# Reading side-chain swaps in an antibody against a YolD-like protein

The target is a YolD-like family protein from Flavobacteriales, or possibly one domain of it: MKTTTLAGTPTLIQKEDIPNLRFPKEPLQRSKDEQSILRKTLRDSMVLGNIHHRKIRIVFQDEEGIKEVRTTIWAADDRFIVLKKGVSIPVDRVVEITF

The starting binder is an antibody Fv: VH: QVQLQQSGPRLVRPSQTLSLTCAISGDSVSNRAHGWSWIRQSPSRGLEWLGRTFPVPYQFNEYAVSVKSRITVNPDTSRNQFTLQLNSVTPEDTALYYCARITDIDNLLLFDYWGQGTLVTVSS VL: QSALTQPASVSGSPGQSITISCTGTSSDVVDDGDVTWYQQHPDKAPKVLLYYVSKRISGVSSRFSGSKSGNTASLTISGLQAEDQADYHCSSISISSPYVFGGGTKLTVL

Modelled complex:
Amino acid sequence: MKTTTLAGTPTLIQKEDIPNLRFPKEPLQRSKDEQSILRKTLRDSMVLGNIHHRKIRIVFQDEEGIKEVRTTIWAADDRFIVLKKGVSIPVDRVVEITF
Amino acid sequence: QVQLQQSGPRLVRPSQTLSLTCAISGDSVSNRAHGWSWIRQSPSRGLEWLGRTFPVPYQFNEYAVSVKSRITVNPDTSRNQFTLQLNSVTPEDTALYYCARITDIDNLLLFDYWGQGTLVTVSS
Amino acid sequence: QSALTQPASVSGSPGQSITISCTGTSSDVVDDGDVTWYQQHPDKAPKVLLYYVSKRISGVSSRFSGSKSGNTASLTISGLQAEDQADYHCSSISISSPYVFGGGTKLTVL
């Protein structure tokens, strides 16, 4: 059973601080179904245009712990999310995305 | 002031690789505020987006479905330029090719600066 | 080929108003709120006039206005001037591409 409960409340950071973070290479543990839902959510968010005018809450885990950012997505593929100003987050380190 | 200067061959034989270069002045290809794109224009298809790159550590590229199997866009930080390679060209690839800078205007990614255009003919 | 349909040409006399249409042609065009218009003079690269249907880029004359009804966007040029003679392209976002263009409309000022 996978749980969405993470250690503590995510630390809100600015997207400009993301380049200073370190991301482990190991993917976050996720079921196959959870992985598919995340990929669909990313694709829908990027392609449908609604995300281009709305800030999105992205929760992710770097080496130090759970963080969140609220910003717009410029583009995404299977490996990376590119945020406003060209900042990137590895998809396999993303915990959740909410609109 | 930002300027994009294109260079490359004007005639390419079928089955060869089309290679074009876009040199940047007044900005950096690694400037995280911007992306970089190739667009082409022909009388039969009008304007057609080909691909774009964003300056992230992992080199993020997106390509149009119609050319995805044949295209590569590469930034070159040391020369402050980015290139287009289109493999296995046919006469249908004959077009006026533009490079352009992508900028974020009100959360929409638009092309604010364009190169001068390079007319490439693919012919035997 | 193009998911956006534009008339091939339109014409008008100086001082008149003209309208150029841009219509989505397939169910794959999903972003009816994100229409961009480009102006392209002969031998020049396109430049953005309007984005988000009706927002003008800084420095673009208020003679250029945009609207949308259903799946059709319209660019209206009022007080037509000789310098408006150009090609006009609409653009939108689709499921498969961040940039989809219409076929272009040649505007002739008589």
């Amino acid at each position: 059973m996978k749980t969405t409960t993470l250690a503590g409340t995510p630390t809100l950071i600015q997207k400009e601080d993301i380049p200073n973070l370190r991301f482990p290479k190991e993917p976050l543990q996720r079921s196959k179904d959870e992985q598919s839902i995340l990929r669909k959510t990313l694709r829908d968010s990027m392609v449908l245009g609604n995300i281009h005018h709305r800030k999105i809450r992205i929760v992710f885990q770097d080496e130090e712990g759970i963080k969140e950012v609220r910003t717009t997505i410029w583009a995404a593929d299977d490996r990376f999310i590119v945020l406003k100003k060209g900042v990137s987050i590895p998809v396999d380190r993303v915990v959740e995305i909410t609109f | 002031q930002v300027q994009l200067q294109q260079s490359g061959p004007r005639l390419v034989r079928p089955s060869q690789t089309l290679s074009l270069t876009c040199a940047i002045s007044g900005d950096s290809v690694s400037n995280r505020a911007h992306g970089w794109s190739w667009i082409r224009q022909s009388p039969s298809r009008g304007l057609e987006w080909l691909g774009r790159t964003f300056p992230v550590p992992y080199q993020f590229n997106e390509y149009a479905v119609s050319v995805k199997s044949r295209i590569t866009v590469n930034p070159d930080t040391s020369r402050n330029q980015f290139t287009l390679q289109l493999n296995s060209v046919t006469p249908e690839d004959t077009a006026l090719y533009y490079c352009a800078r992508i900028t974020d205007i009100d959360n929409l990614l638009l092309f604010d600066y364009w190169g001068q255009g390079t007319l490439v003919t693919v012919s035997s | 080929q193009s998911a956006l349909t534009q008339p091939a040409s339109v014409s008008g006399s100086p001082g008149q108003s003209i309208t150029i249409s841009c219509t989505g042609t397939s169910s794959d065009v999903v972003d009816d709120g994100d229409v961009t218009w480009y102006q392209q003079h002969p031998d020049k690269a396109p430049k953005v006039l309007l984005y988000y249907v009706s927002k003008r880029i800084s420095g673009v004359s208020s003679r250029f206005s945009g609207s949308k009804s259903g799946n059709t966007a319209s660019l209206t040029i009022s007080g037509l001037q000789a310098e408006d003679q150009a090609d006009y392209h609409c653009s939108s976002i689709s499921i498969s591409s961040p940039y989809v263009f219409g076929g272009g409309t040649k505007l002739t000022v008589l």

Antibody residues are marked VH or VL and numbered sequentially along each chain; unmarked residues are the target's. The site includes Trp74, Ala75, Phe80, Val82 and Lys84 on strands, Val47 and Ile51 in a helical region, and His53 in a loop. At the start, CDR-H2 and CDR-H3 cover the strands, while VL reaches Val47 and His53. All structures and outcomes here are computed, not measured.

Each candidate is compared with the parent sequence, the best design so far.

## 1. VH Leu109Tyr

What happens when a CDR-H3 leucine becomes a larger, aromatic tyrosine?

Result: The swap is predicted to be neutral, so the parent sequence stays. Leucine rests against Trp74. With tyrosine, the antibody sits differently, and the new side chain meets His52 and His53 and hydrogen-bonds to the Ile51 backbone. One set of contacts seems to be traded for another of similar value.

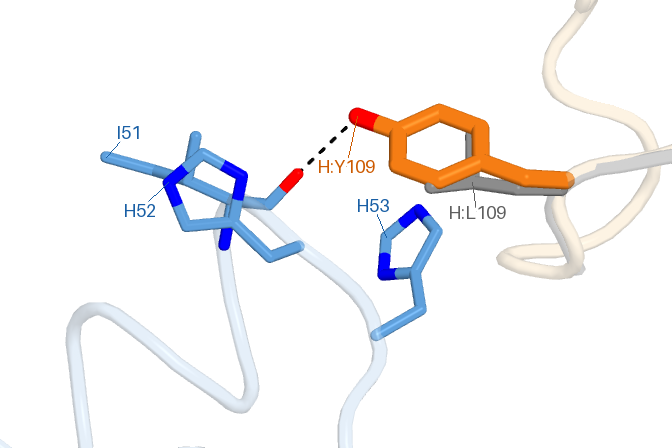
VH Leu109Tyr, with the old binder overlaid on the new pose, the old side chain gray, the new one orange, and target Ile51, His52 and His53 blue. The close-ups each come from a single predicted structure, whose polar contacts are dashed; some don't hold up in repeat predictions, and the text doesn't count them.

## 2. VH Asn107Asp

How does a negative charge fare in place of this CDR-H3 amide?

Result: The swap is expected to hurt and is dropped. Asparagine hydrogen-bonds to Lys84, and although aspartate might seem a natural partner for lysine, the candidate cannot be placed reliably on the target. The position may need the amide's hydrogen-bond donor, or may tolerate a partly buried charge poorly.

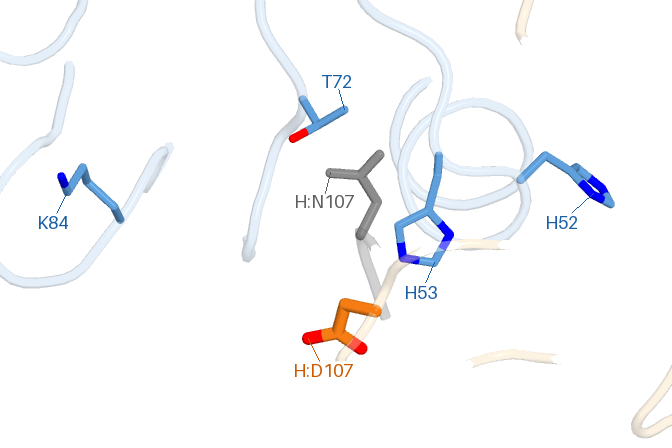
VH Asn107Asp with target His52, His53, Thr72 and Lys84.

## 3. VH Val56Thr

Does it matter if a methyl group in CDR-H2 becomes a hydroxyl?

Result: This candidate is predicted to bind more tightly and becomes the parent sequence. Both side chains lie against Val82 and Gly86, and VH Arg32 now contacts Lys85. Threonine keeps valine's branched shape, and its polarity may better suit a partly exposed spot.

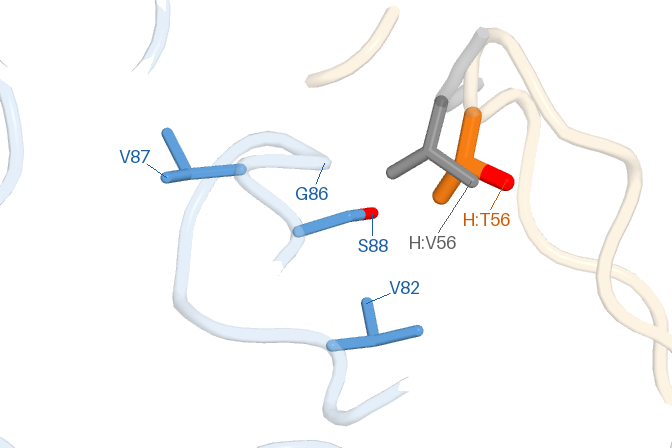
VH Val56Thr with target Val82, Gly86, Val87 and Ser88.

## 4. VH Gln59Gly

What comes of removing this CDR-H2 side chain altogether?

Result: It brings a predicted gain and is carried forward. Glutamine only grazes Arg79, whereas glycine hydrogen-bonds to it through its own backbone. Glycine's flexibility may allow the loop to settle more comfortably, although VL Ile95 loses a contact with Arg43.

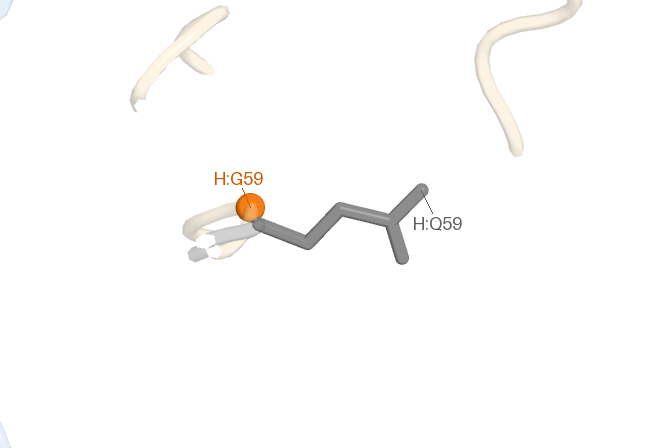
Close-up of VH Gln59Gly.

## 5. VH Ala33Ser

Does adding a hydroxyl in CDR-H1 make a difference?

Result: Predicted binding is about the same, and alanine stays. Either residue merely brushes Trp74 and Lys85, so the hydroxyl apparently finds no useful partner.

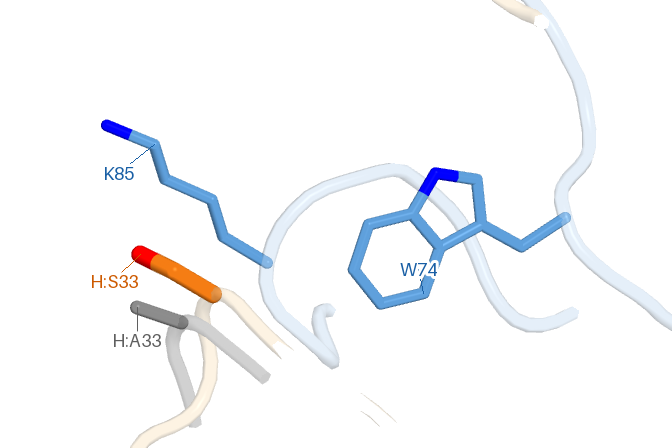
VH Ala33Ser with target Trp74 and Lys85.

## 6. VL Asp34Gly

What follows when a CDR-L1 aspartate is cut back to glycine?

Result: The swap is predicted to be beneficial and joins the parent sequence. Aspartate's hydrogen bond to His53 gives way to a faint contact with Ile51, and the bond from VH Gly59 to Arg79 also disappears. These contacts do not explain the gain.

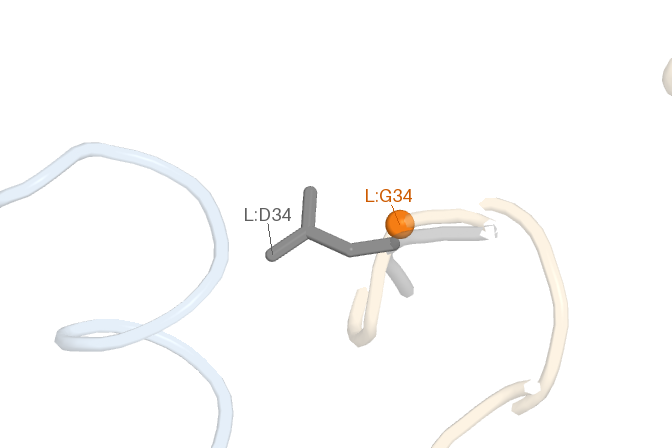
VL Asp34Gly, with the old binder overlaid on the new pose.

## 7. VH His34Tyr

How does tyrosine compare with histidine in CDR-H1?

Result: No clear change is predicted, and the swap is not kept. Both rings sit at the fringe of Trp74. Elsewhere, VH Asp104 gains packing and a salt bridge with Lys84, without an evident overall benefit.

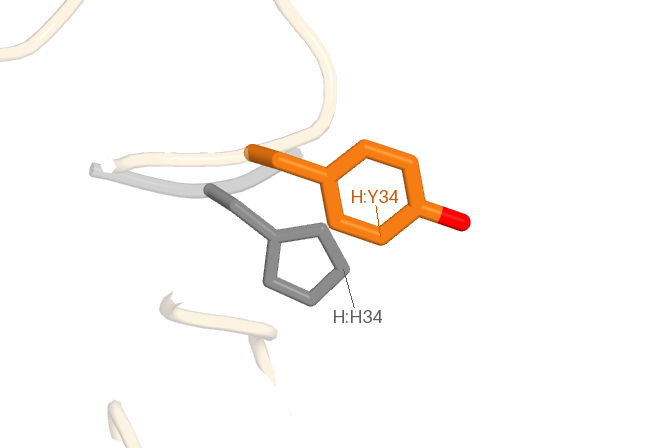
Close-up of VH His34Tyr.

## 8. VH Leu108Phe and VL Ser94Ala

What if CDR-H3 takes on a ring while CDR-L3 sheds a hydroxyl?

Result: The pair is predicted to be neutral, leaving the parent sequence unchanged. Leucine skims Asn50, whereas phenylalanine leans on His53. Alanine gives up serine's marginal contact with Val47. VH Asp104 also gains packing against Lys84, and VH Asn107 a hydrogen bond to Thr72. The two swaps could each be neutral or could offset one another.

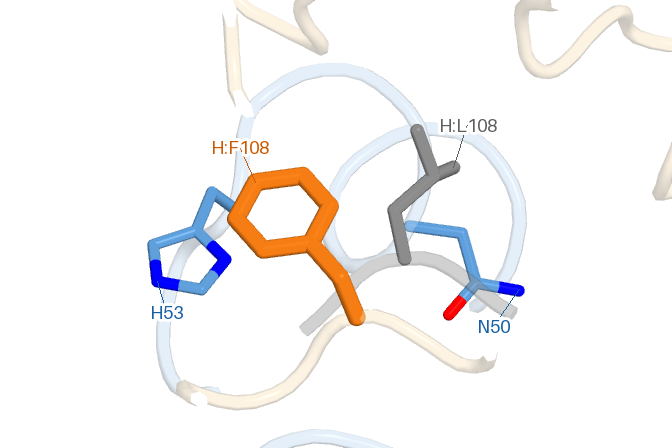
VH Leu108Phe with target Asn50 and His53.

## 9. VH Thr56Gln

How does a longer polar side chain do at this CDR-H2 position?

Result: The candidate is predicted to bind more weakly, so threonine stays. Glutamine keeps the Val82 contact and hydrogen-bonds to Ser88 and the Gly86 backbone, while VH Asp104 gains a salt bridge with Lys84. The contacts alone do not account for the loss. Ordering a flexible side chain and stripping away its water may cost more than the bonds return.

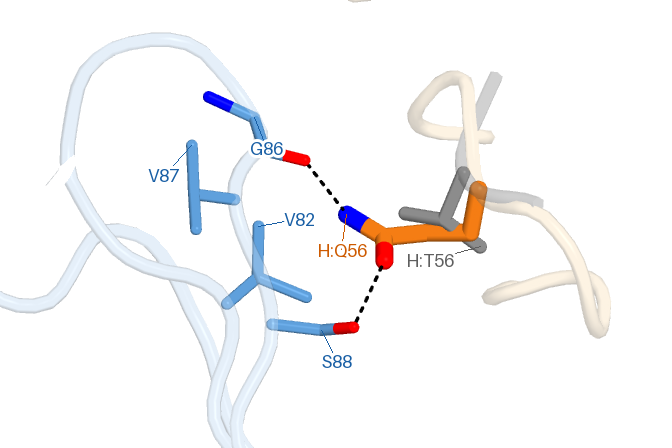
VH Thr56Gln with target Val82, Gly86, Val87 and Ser88.

## 10. VH Leu109Lys and VL Ser94Glu

What do a positive charge in CDR-H3 and a negative one in CDR-L3 do together?

Result: They bring a large predicted loss, and neither is kept. In the parent sequence, leucine lies against Trp74 and serine grazes Val47; the candidate has no dependable bound arrangement. Charges may be unwelcome beside these nonpolar residues, though neither swap can be singled out.

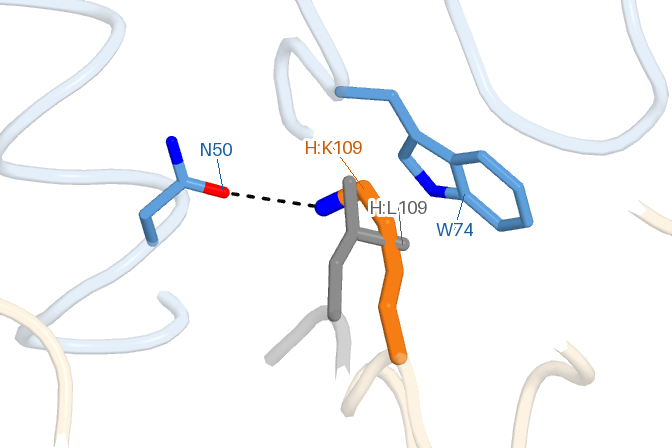
VH Leu109Lys with target Asn50 and Trp74.

## 11. VH Asp104Trp and VH Asp106Ser

What happens when two CDR-H3 aspartates become uncharged residues, one bulky and one small?

Result: The pair is predicted to be strongly deleterious and is discarded. VH Asp104 had both packed against Trp74 and hydrogen-bonded to it, while VH Asp106 only brushed His53. How the candidate would sit is uncertain. Crowding and a lost bond at VH position 104 are plausible causes, but that swap is not tested alone.

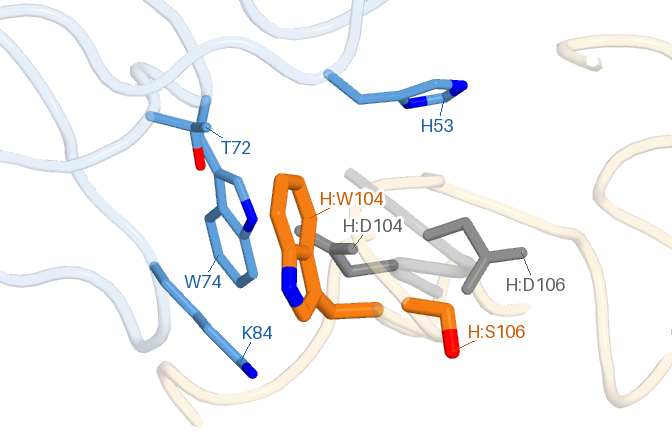
VH Asp104Trp and VH Asp106Ser with target His53, Thr72, Trp74 and Lys84.

## 12. VH Pro55Phe and VL Asp31Ile

How does the design respond to phenylalanine in CDR-H2 and isoleucine in CDR-L1?

Result: Together they are expected to help, and both enter the parent sequence. Neither original residue contacts the target consistently. Nor does isoleucine, and phenylalanine only just reaches Gly86. Elsewhere, VH Gly59 regains its backbone bond to Arg79, VH Asn107 hydrogen-bonds to Thr72, and VL Val30 settles against Ile51. Either swap, or both, may act indirectly by adjusting the loops.

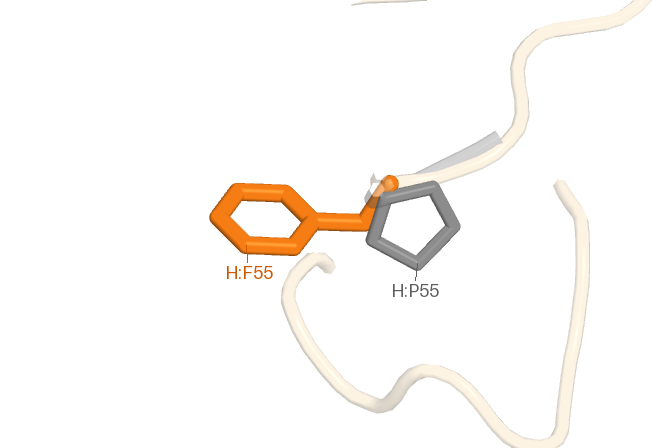
Close-up of VH Pro55Phe.

## 13. VH Leu109Tyr

What does the swap from candidate 1 do in the current parent sequence?

Result: This time the candidate is predicted to bind far more weakly, and leucine is retained. Leucine still rests on Trp74, while the tyrosine version yields no trustworthy placement. The intervening swaps may have closed off the alternative pose that accommodated the ring. A swap's effect can depend on the rest of the sequence.

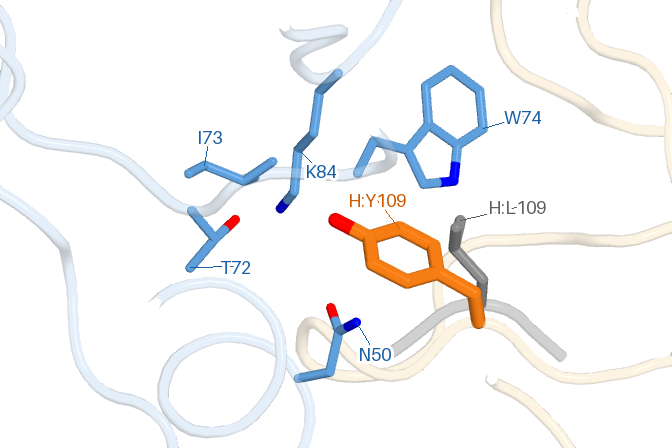
VH Leu109Tyr with target Asn50, Thr72, Ile73, Trp74 and Lys84.

## 14. VL Val30Ile

Does one extra carbon in CDR-L1 change anything?

Result: The predicted effect is neutral, so valine remains. Both residues nestle against Ile51, suggesting that valine already supplies enough nonpolar surface.

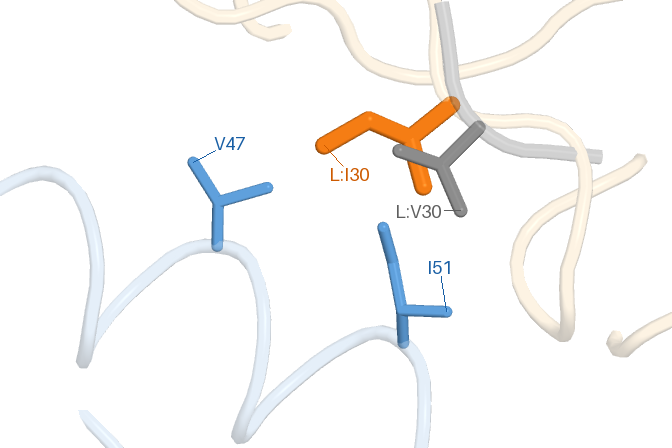
VL Val30Ile with target Val47 and Ile51.

## 15. VH Phe60Ser and VH Asp106Glu

What if a CDR-H2 ring becomes serine while a CDR-H3 acid grows longer?

Result: The pair is expected to hurt greatly and is set aside. Phenylalanine spans Ala75, Ala76, Asp77 and Val82, whereas serine scarcely reaches Ala75 and Val82. At VH position 106, a backbone hydrogen bond to His53 fades to a light touch. The bonds from VH Gly59 to Arg79 and VH Asn107 to Thr72 also vanish. Uncovering the nonpolar patch probably contributes, but the two swaps cannot be separated.

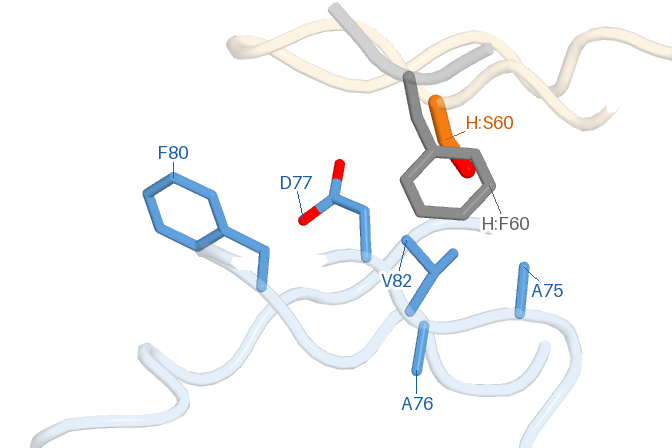
VH Phe60Ser with target Ala75, Ala76, Asp77, Phe80 and Val82.

## The resulting design and its interface

Candidate 12 is the best overall, carrying VH Pro55Phe, Val56Thr and Gln59Gly with VL Asp31Ile and Asp34Gly. It is predicted to bind far more tightly than the start, through a confidently modelled interface.

Its sequence is: VH: QVQLQQSGPRLVRPSQTLSLTCAISGDSVSNRAHGWSWIRQSPSRGLEWLGRTFFTPYGFNEYAVSVKSRITVNPDTSRNQFTLQLNSVTPEDTALYYCARITDIDNLLLFDYWGQGTLVTVSS VL: QSALTQPASVSGSPGQSITISCTGTSSDVVIDGGVTWYQQHPDKAPKVLLYYVSKRISGVSSRFSGSKSGNTASLTISGLQAEDQADYHCSSISISSPYVFGGGTKLTVL

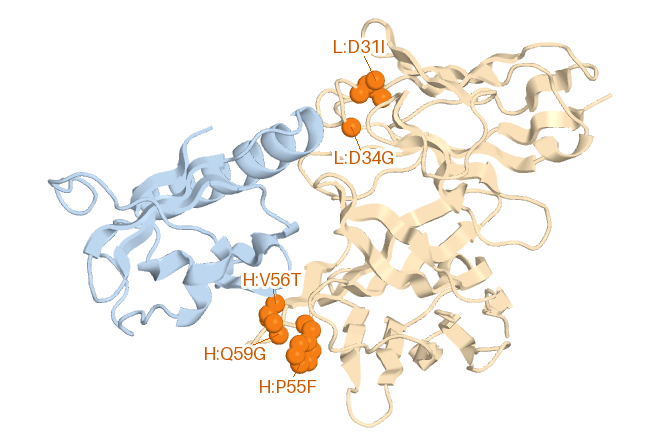
The whole final complex, with the target pale blue, the binder pale orange, and side chains that differ from the start as orange spheres.

The predictions favor nonpolar cover for the target's strands: VH Phe54 and Leu109 on Trp74, VH Tyr58 on Phe80, and VH Phe60 across Ala75, Ala76 and Val82. Among the residues tried nearby, compact, polar threonine does best at VH position 56, and glycine at VH position 59.

They also favor keeping the polar contacts of CDR-H3. VH Asp104 bonds to Trp74 and pairs with Lys84, while the uncharged VH Asn107 links His53, Thr72 and Lys84. On the helical side, aliphatic VL Val30 and Ile93 together cover Ile51 and Val47, and VL Asp32 and Tyr52 hydrogen-bond to target His52 and the Asn50 backbone, respectively. Glycine is preferred to aspartate at VL position 34.

The predictions argue against aspartate at VH position 107, glutamine at VH position 56 and, in this final background, tyrosine at VH position 109. On the less direct evidence of paired swaps, they also discourage charging VH Leu109, enlarging VH Asp104 or shrinking VH Phe60. Extra hydrogen bonds alone are no assurance of a predicted gain.